# Side-chain changes in a minibinder against a bacterial toxin

The target is a bacterial toxin, or possibly one domain of it.

Target sequence: MYKLSHLAVEDFTAIYEYTLLNFGVIQADKYTEHLESTLQLLSTSPLIGYECLEIASGIRRHDHQHHAIFYRKREQDILVIRILHQQMNHIKHFFEL

Starting binder sequence: NEFEEERNRRKMLRLVFMVLARFLVLGLDPKEAVKQLNEIKERFKGYKFAKYNFKYVDQGIKFVKEGNEEQAKIVARKTLSEKLGVEN

In silico complex, binder last:
Amino acid sequence: MYKLSHLAVEDFTAIYEYTLLNFGVIQADKYTEHLESTLQLLSTSPLIGYECLEIASGIRRHDHQHHAIFYRKREQDILVIRILHQQMNHIKHFFEL
Amino acid sequence: NEFEEERNRRKMLRLVFMVLARFLVLGLDPKEAVKQLNEIKERFKGYKFAKYNFKYVDQGIKFVKEGNEEQAKIVARKTLSEKLGVEN
């Protein structure tokens, strides 16, 4: 099972809106559906992502196409903290709105 | 069964989010957006989750009709949050 931080919900929303505007409905639906499936995969196999110590202890990263998923493994679930574009400065944007 | 109920609940919430996002971002005609939201209600009305989750659809219809993009955006975010599960 996975949970999203409030910022990760905003990140997901922004990804759908951007993809919708730039690549159309079919691509936006497919991309975000695959992104959701990846979140589900991480919830069942949380060690697939690698430790991302440059951000903080306990943060793991898994790349899905053009985005990096930053999450923390917890006792009963995973917490998805941010979903950031691969070309972003992740340290700067991880801690921003 | 419970698995089918949950799968369809998530599907319904995704469809509502998609209609509202298209209205907000692509300028989907308000009448067409309301038509699609009503079609979603008709498609899923037989499920147990309808009693609770149709409030998001009804709110979406209201704010699309009013042209209230700010409130429609809030409903879209709530729909996505309900589908994906958000940390308290």

All structures and binding effects described here are computed predictions, not laboratory measurements.

Trial 1. Problem: Binder R43, in helix 2, has no steady target contact. Loop residue E87 hydrogen-bonds through its backbone to target L4 and H6, forms a salt bridge with R74 and rests against L79. What do R43E and E87D do? Solution: The modelled interface is essentially unchanged, so the start remains the running best. D87 keeps every partner but H6, and binder R14 gains salt bridges to target D29 and E33. The shorter acid appears adequate.

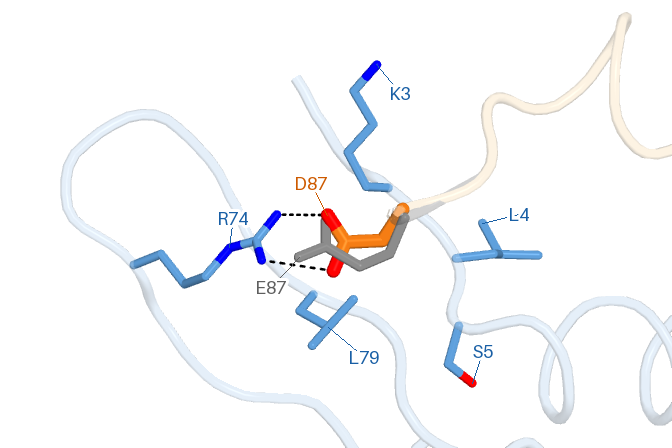
Close-up of E87D, with the old side chain gray, the new one orange and target residues, including L4, R74 and L79, blue. Dashes in these pictures mark polar contacts in a single prediction; the text goes by what most predictions agree on, which may be fewer bonds.

Trial 2. Problem: Binder M18, in helix 1, lies against target D29, while T79, in helix 4, has no lasting partner. How do M18R and T79A fare? Solution: The modelled interface improves greatly, and both changes carry forward. R18 touches target Y16 and forms salt bridges with D29 and E33, while A79 makes no steady contact. A positive charge probably suits this acidic patch better than a greasy methionine, though neither change is tested alone.

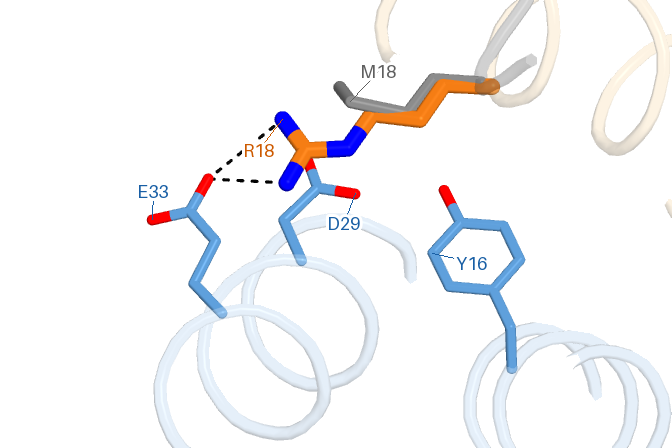
M18R beside target Y16, D29 and E33.

Trial 3. Problem: Binder R18 pairs with target D29 and E33, and loop residue V86 touches target H6 and V9. What follows from R18Y and V86Q? Solution: The pair is predicted to weaken binding sharply and is dropped. The binder cannot be placed reliably, so no contacts explain the result.

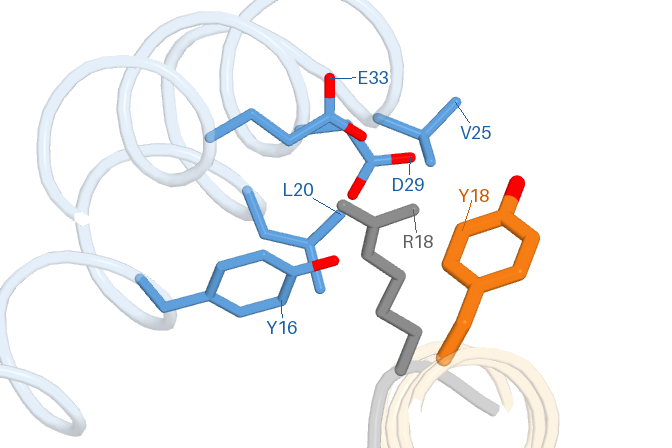
R18Y with target Y16, D29 and E33.

Trial 4. Problem: In binder helix 1, R7 has no steady partner, while R18 contacts target Y16, D29 and E33. What happens with R7S and R18F? Solution: The modelled interface deteriorates greatly, and the running best stands. F18 touches Y16 and D29 but cannot form salt bridges. A large nonpolar ring beside the acids is a plausible cause, though R7S may contribute.

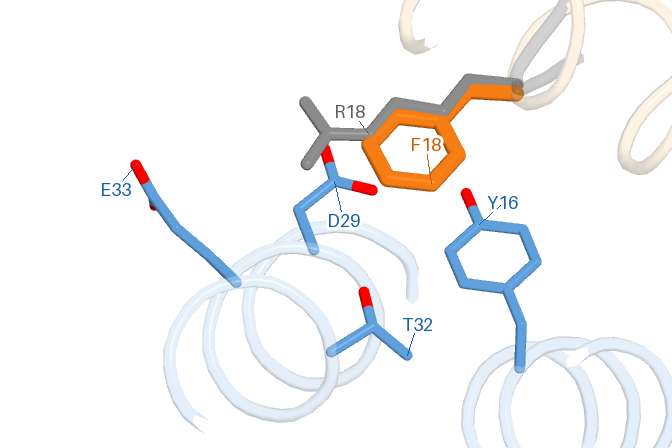
R18F near target Y16, D29, T32 and E33.

Trial 5. Problem: Binder L26, in helix 1, touches target L20, and L84, in helix 4, sits against target L4, F12 and E36. What do L26I and L84F bring? Solution: They are predicted to strengthen binding and join the running best. I26 still meets L20, while F84 keeps the leucine's partners and adds target Y2. Binder R22 gains a hydrogen bond to target Y16, although G85 loses its backbone bond to target L4 and E87 leaves target L79. The ring may fill this largely hydrophobic site more completely.

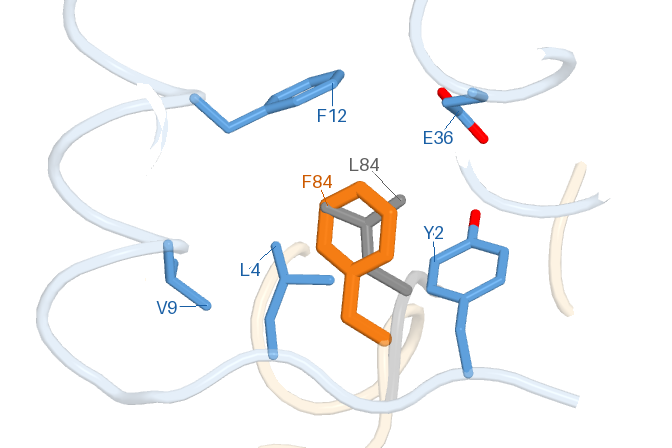
L84F among target Y2, L4, V9, F12 and E36.

Trial 6. Problem: Binder R18 bridges to target D29 and E33, and binder V25, further along helix 1, touches target E17, L20 and L21. How do R18L and V25I compare with the running best? Solution: The modelled interface deteriorates markedly, so neither is kept. I25 retains the same partners, but L18 touches only target Y16, and binder L80 loses target T13. Hydrophobic bulk at the acidic patch is again the likelier cause.

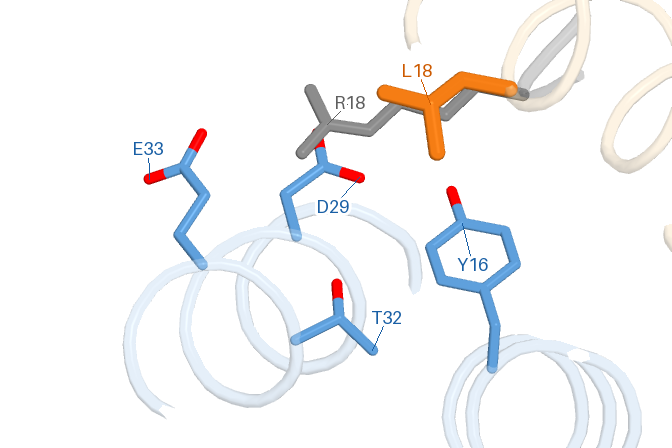
R18L alongside target Y16, D29, T32 and E33.

Trial 7. Problem: Binder S81, in helix 4, only grazes target V9, while V86 rests on target H6 and V9. What is the effect of S81E and V86S? Solution: The modelled interface improves, giving a new running best. E81 settles against V9, and S86 gives up V9 but adds a hydrogen bond to H6. The longer reach at 81 and the small polar group at 86 could both help.

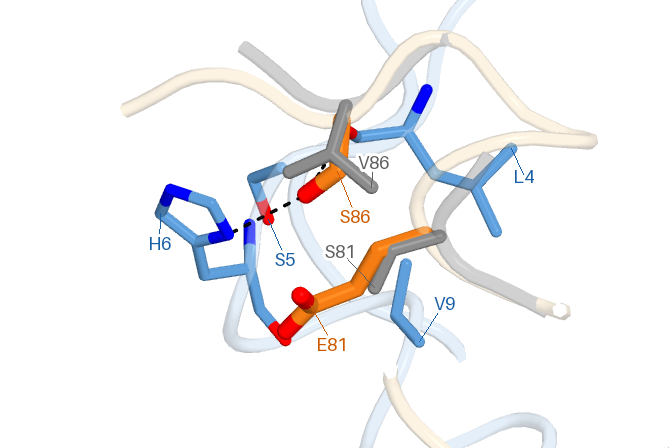
V86S and S81E with target L4, S5, H6 and V9.

Trial 8. Problem: Binder A21, in helix 1, lies against target Y16, and S86 hydrogen-bonds to target H6. What comes of A21L and S86L? Solution: They are predicted to weaken binding greatly and are set aside. L21 reaches target E17 as well as Y16, and binder K73 gains a salt bridge to E17. However, L86 touches H6 without a hydrogen bond, binder F84 loses target V9, and N88 loses H6. Extra bulk at either position may disturb how the loop sits.

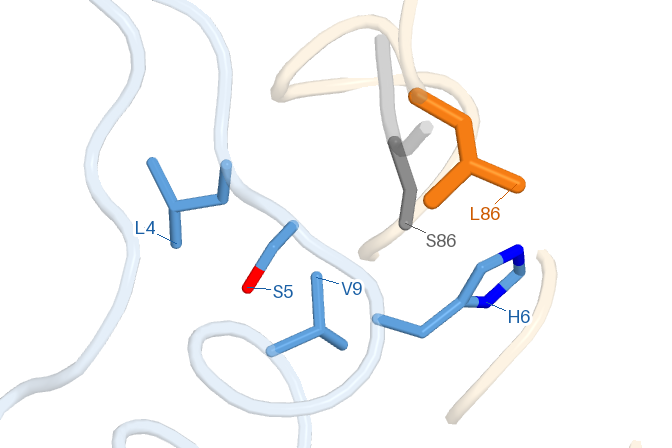
S86L near target L4, S5, H6 and V9.

Trial 9. Problem: Binder R18 forms salt bridges with target D29 and E33, as K83, in helix 4, does with target E36. What do R18A and K83A do? Solution: Predicted binding stays about level, and the running best is retained. A18 touches only target Y16, A83 has no steady partner, and binder R10 gains a hydrogen bond to the backbone of target Y2. These salt bridges thus seem dispensable, which suggests that avoiding hydrophobic bulk at 18 matters more than supplying charge.

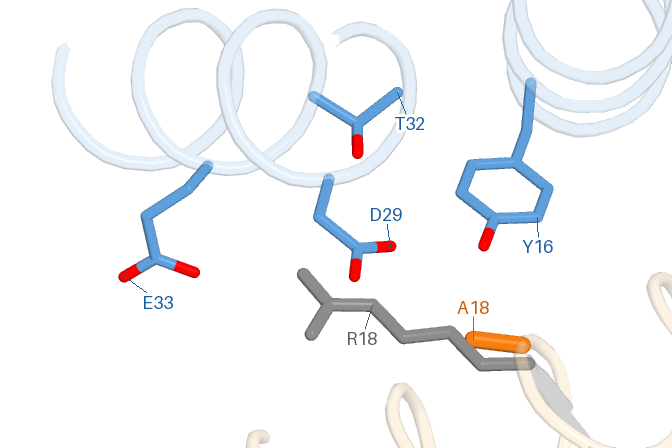
R18A with target Y16, D29, T32 and E33.

Trial 10. Problem: Binder R10, in helix 1, brushes target M1, Y2 and Q40. Binder F84 nestles among target Y2, L4, V9, F12 and E36, with a backbone hydrogen bond to L4. How do R10W and F84E fare? Solution: The modelled interface deteriorates severely, and both are discarded. The binder shifts, with W10 hydrogen-bonding to Y2 and E84 holding no steady contact. Binder K83 and S86 also lose their bonds to target E36 and H6. A charged side chain probably cannot settle in the hydrophobic site.

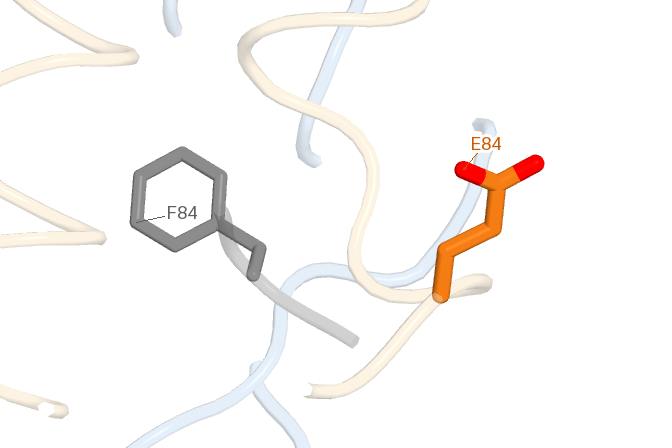
F84E, with the earlier binder laid onto the new pose.

Trial 11. Problem: Binder R22, in helix 1, hydrogen-bonds to target Y16, touches target L20 and V25, and pairs with D29. Binder S86 bonds to target H6. What follows from R22T and S86M? Solution: Binding is predicted to weaken substantially, so the running best stays. T22 keeps only L20, M86 touches target H6 and V9 without the hydrogen bond, and binder R18 loses target Y16 and E33. Threonine is probably too short to replace arginine, though either change could be responsible.

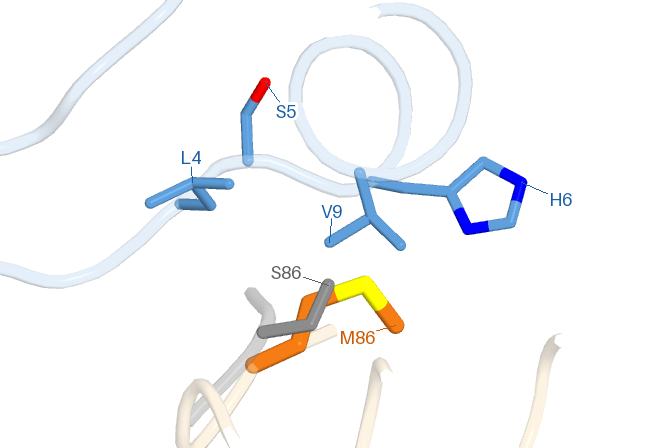
S86M beside target L4, S5, H6 and V9.

Trial 12. Problem: Binder I26 touches target L20, and F84 occupies the site around target Y2, L4 and F12. What happens when I26L and F84L restore the starting leucines? Solution: The modelled interface deteriorates greatly, and the reversal is not kept. No dependable pose emerges, so contacts cannot explain why leucines tolerated before S81E and V86S now cost so much.

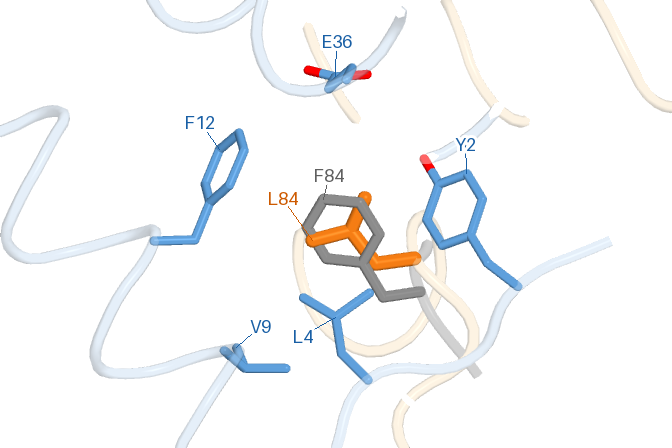
F84L among target Y2, L4, V9, F12 and E36.

Trial 13. Problem: Binder R22 contacts target Y16, L20, V25 and D29, while L80, in helix 4, leans on target V9 and F12. What do R22Y and L80N bring? Solution: The changes are predicted to weaken binding and are dropped. Y22 keeps target L20 and V25, loses Y16 and trades the D29 salt bridge for a hydrogen bond. N80 bonds to target T13 but leaves V9 and F12. Lost charge pairing and lost hydrophobic contact may both count.

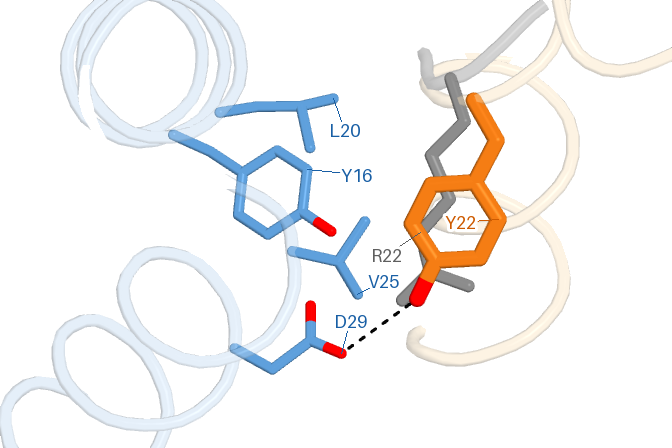
R22Y with target Y16, L20, V25 and D29.

Trial 14. Problem: Binder F84 contacts target Y2, L4, V9, F12 and E36, and N88, at the loop's end, touches target H6. How do F84Y and N88H fare? Solution: The modelled interface deteriorates sharply, leaving the running best in place. H88 still touches H6. Y84 keeps Y2 and L4 and hydrogen-bonds to E36, but loses V9, F12 and the backbone bond to L4. Its hydroxyl may draw the ring out of its hydrophobic seat.

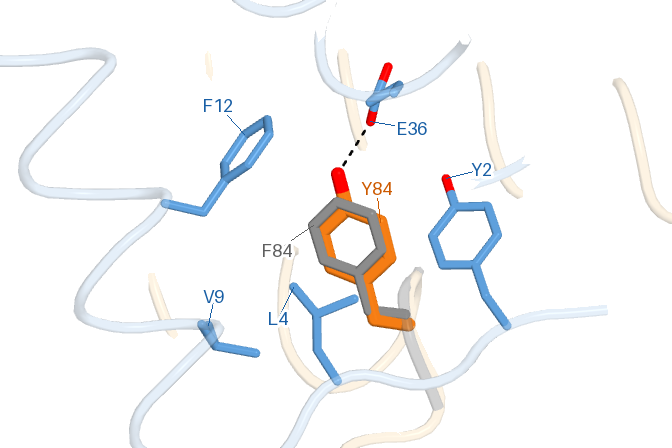
F84Y near target Y2, L4, V9, F12 and E36.

Trial 15. Problem: Binder F84 sits among target Y2, L4, V9, F12 and E36. Binder E87 forms salt bridges with target K3 and R74, makes backbone bonds to L4 and H6, and touches L79. What is the effect of F84A and E87L? Solution: Together they are predicted to weaken binding greatly, and neither carries forward. A84 reaches only Y2 and L4, L87 merely skims K3, and binder S86 loses its bond to H6. An underfilled site and a loosened loop are both likely contributors.

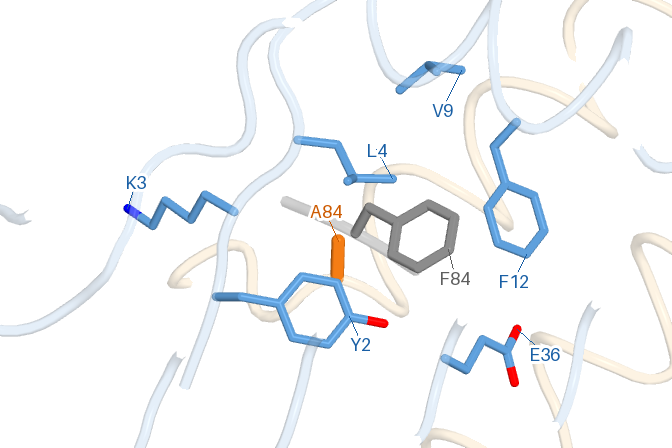
F84A with target Y2, K3, L4, V9, F12 and E36.

Trial 16. Problem: Binder R10 lightly touches target M1, Y2 and Q40, and R18 contacts target Y16, D29 and E33. What do R10K and R18Q do? Solution: The modelled interface holds roughly steady, so the running best remains. K10 has no lasting contact, and binder R22 loses its bond to Y16. Q18 touches Y16 and hydrogen-bonds to D29, suggesting that a neutral polar side chain also suits the acidic patch.

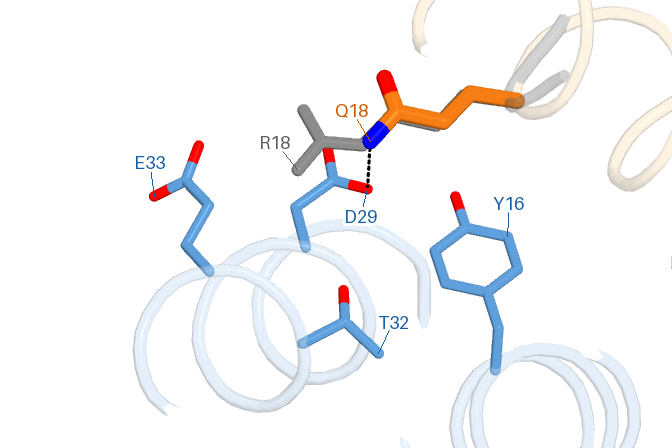
R18Q beside target Y16, D29, T32 and E33.

The best design overall comes from trial 7. It carries M18R, L26I, T79A, S81E, L84F and V86S, and its confidently modelled interface is greatly improved over the start.

Final binder sequence: NEFEEERNRRKMLRLVFRVLARFLVIGLDPKEAVKQLNEIKERFKGYKFAKYNFKYVDQGIKFVKEGNEEQAKIVARKALEEKFGSEN

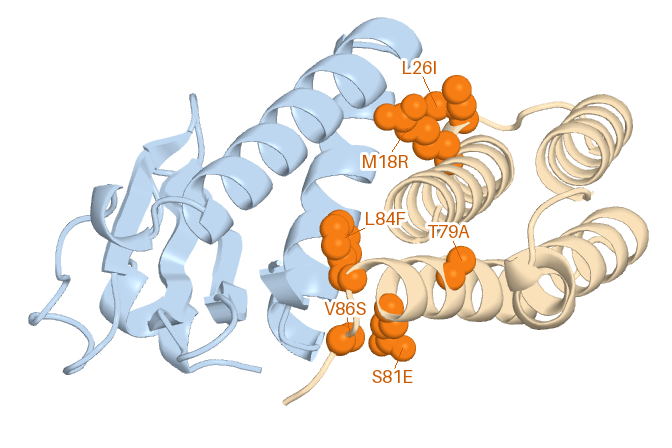
The whole final complex, with the target pale blue, the binder pale orange and side chains that differ from the start as orange spheres.

The predictions favor a binder that covers two neighboring parts of this toxin. Along helix 1, binder F17, A21, V25 and I26 lay nonpolar side chains over target T13, Y16, E17, L20 and L21, while R14, R18 and R22 meet the target acids D29, E33 and E36. Position 18 accepts arginine, glutamine or alanine, whereas designs with a large hydrophobic or aromatic residue there fare much worse. At 22, the long, charged arginine is favored over threonine or tyrosine.

In helix 4 and the following loop, the predictions most consistently favor phenylalanine at 84, seated among target Y2, L4, V9 and F12. Designs with a smaller, acidic or hydroxyl-bearing residue there all fall behind. Around it, they favor a hydrophobic residue at 80, glutamate at 81 against target V9, a small hydrogen-bonding serine at 86 for target H6, and an acid at 87 near target R74. Bulkier residues at 21 and 86 appear best avoided. Because every trial pairs two changes, these single-position preferences are inferences, firmest at the repeatedly varied positions 18 and 84.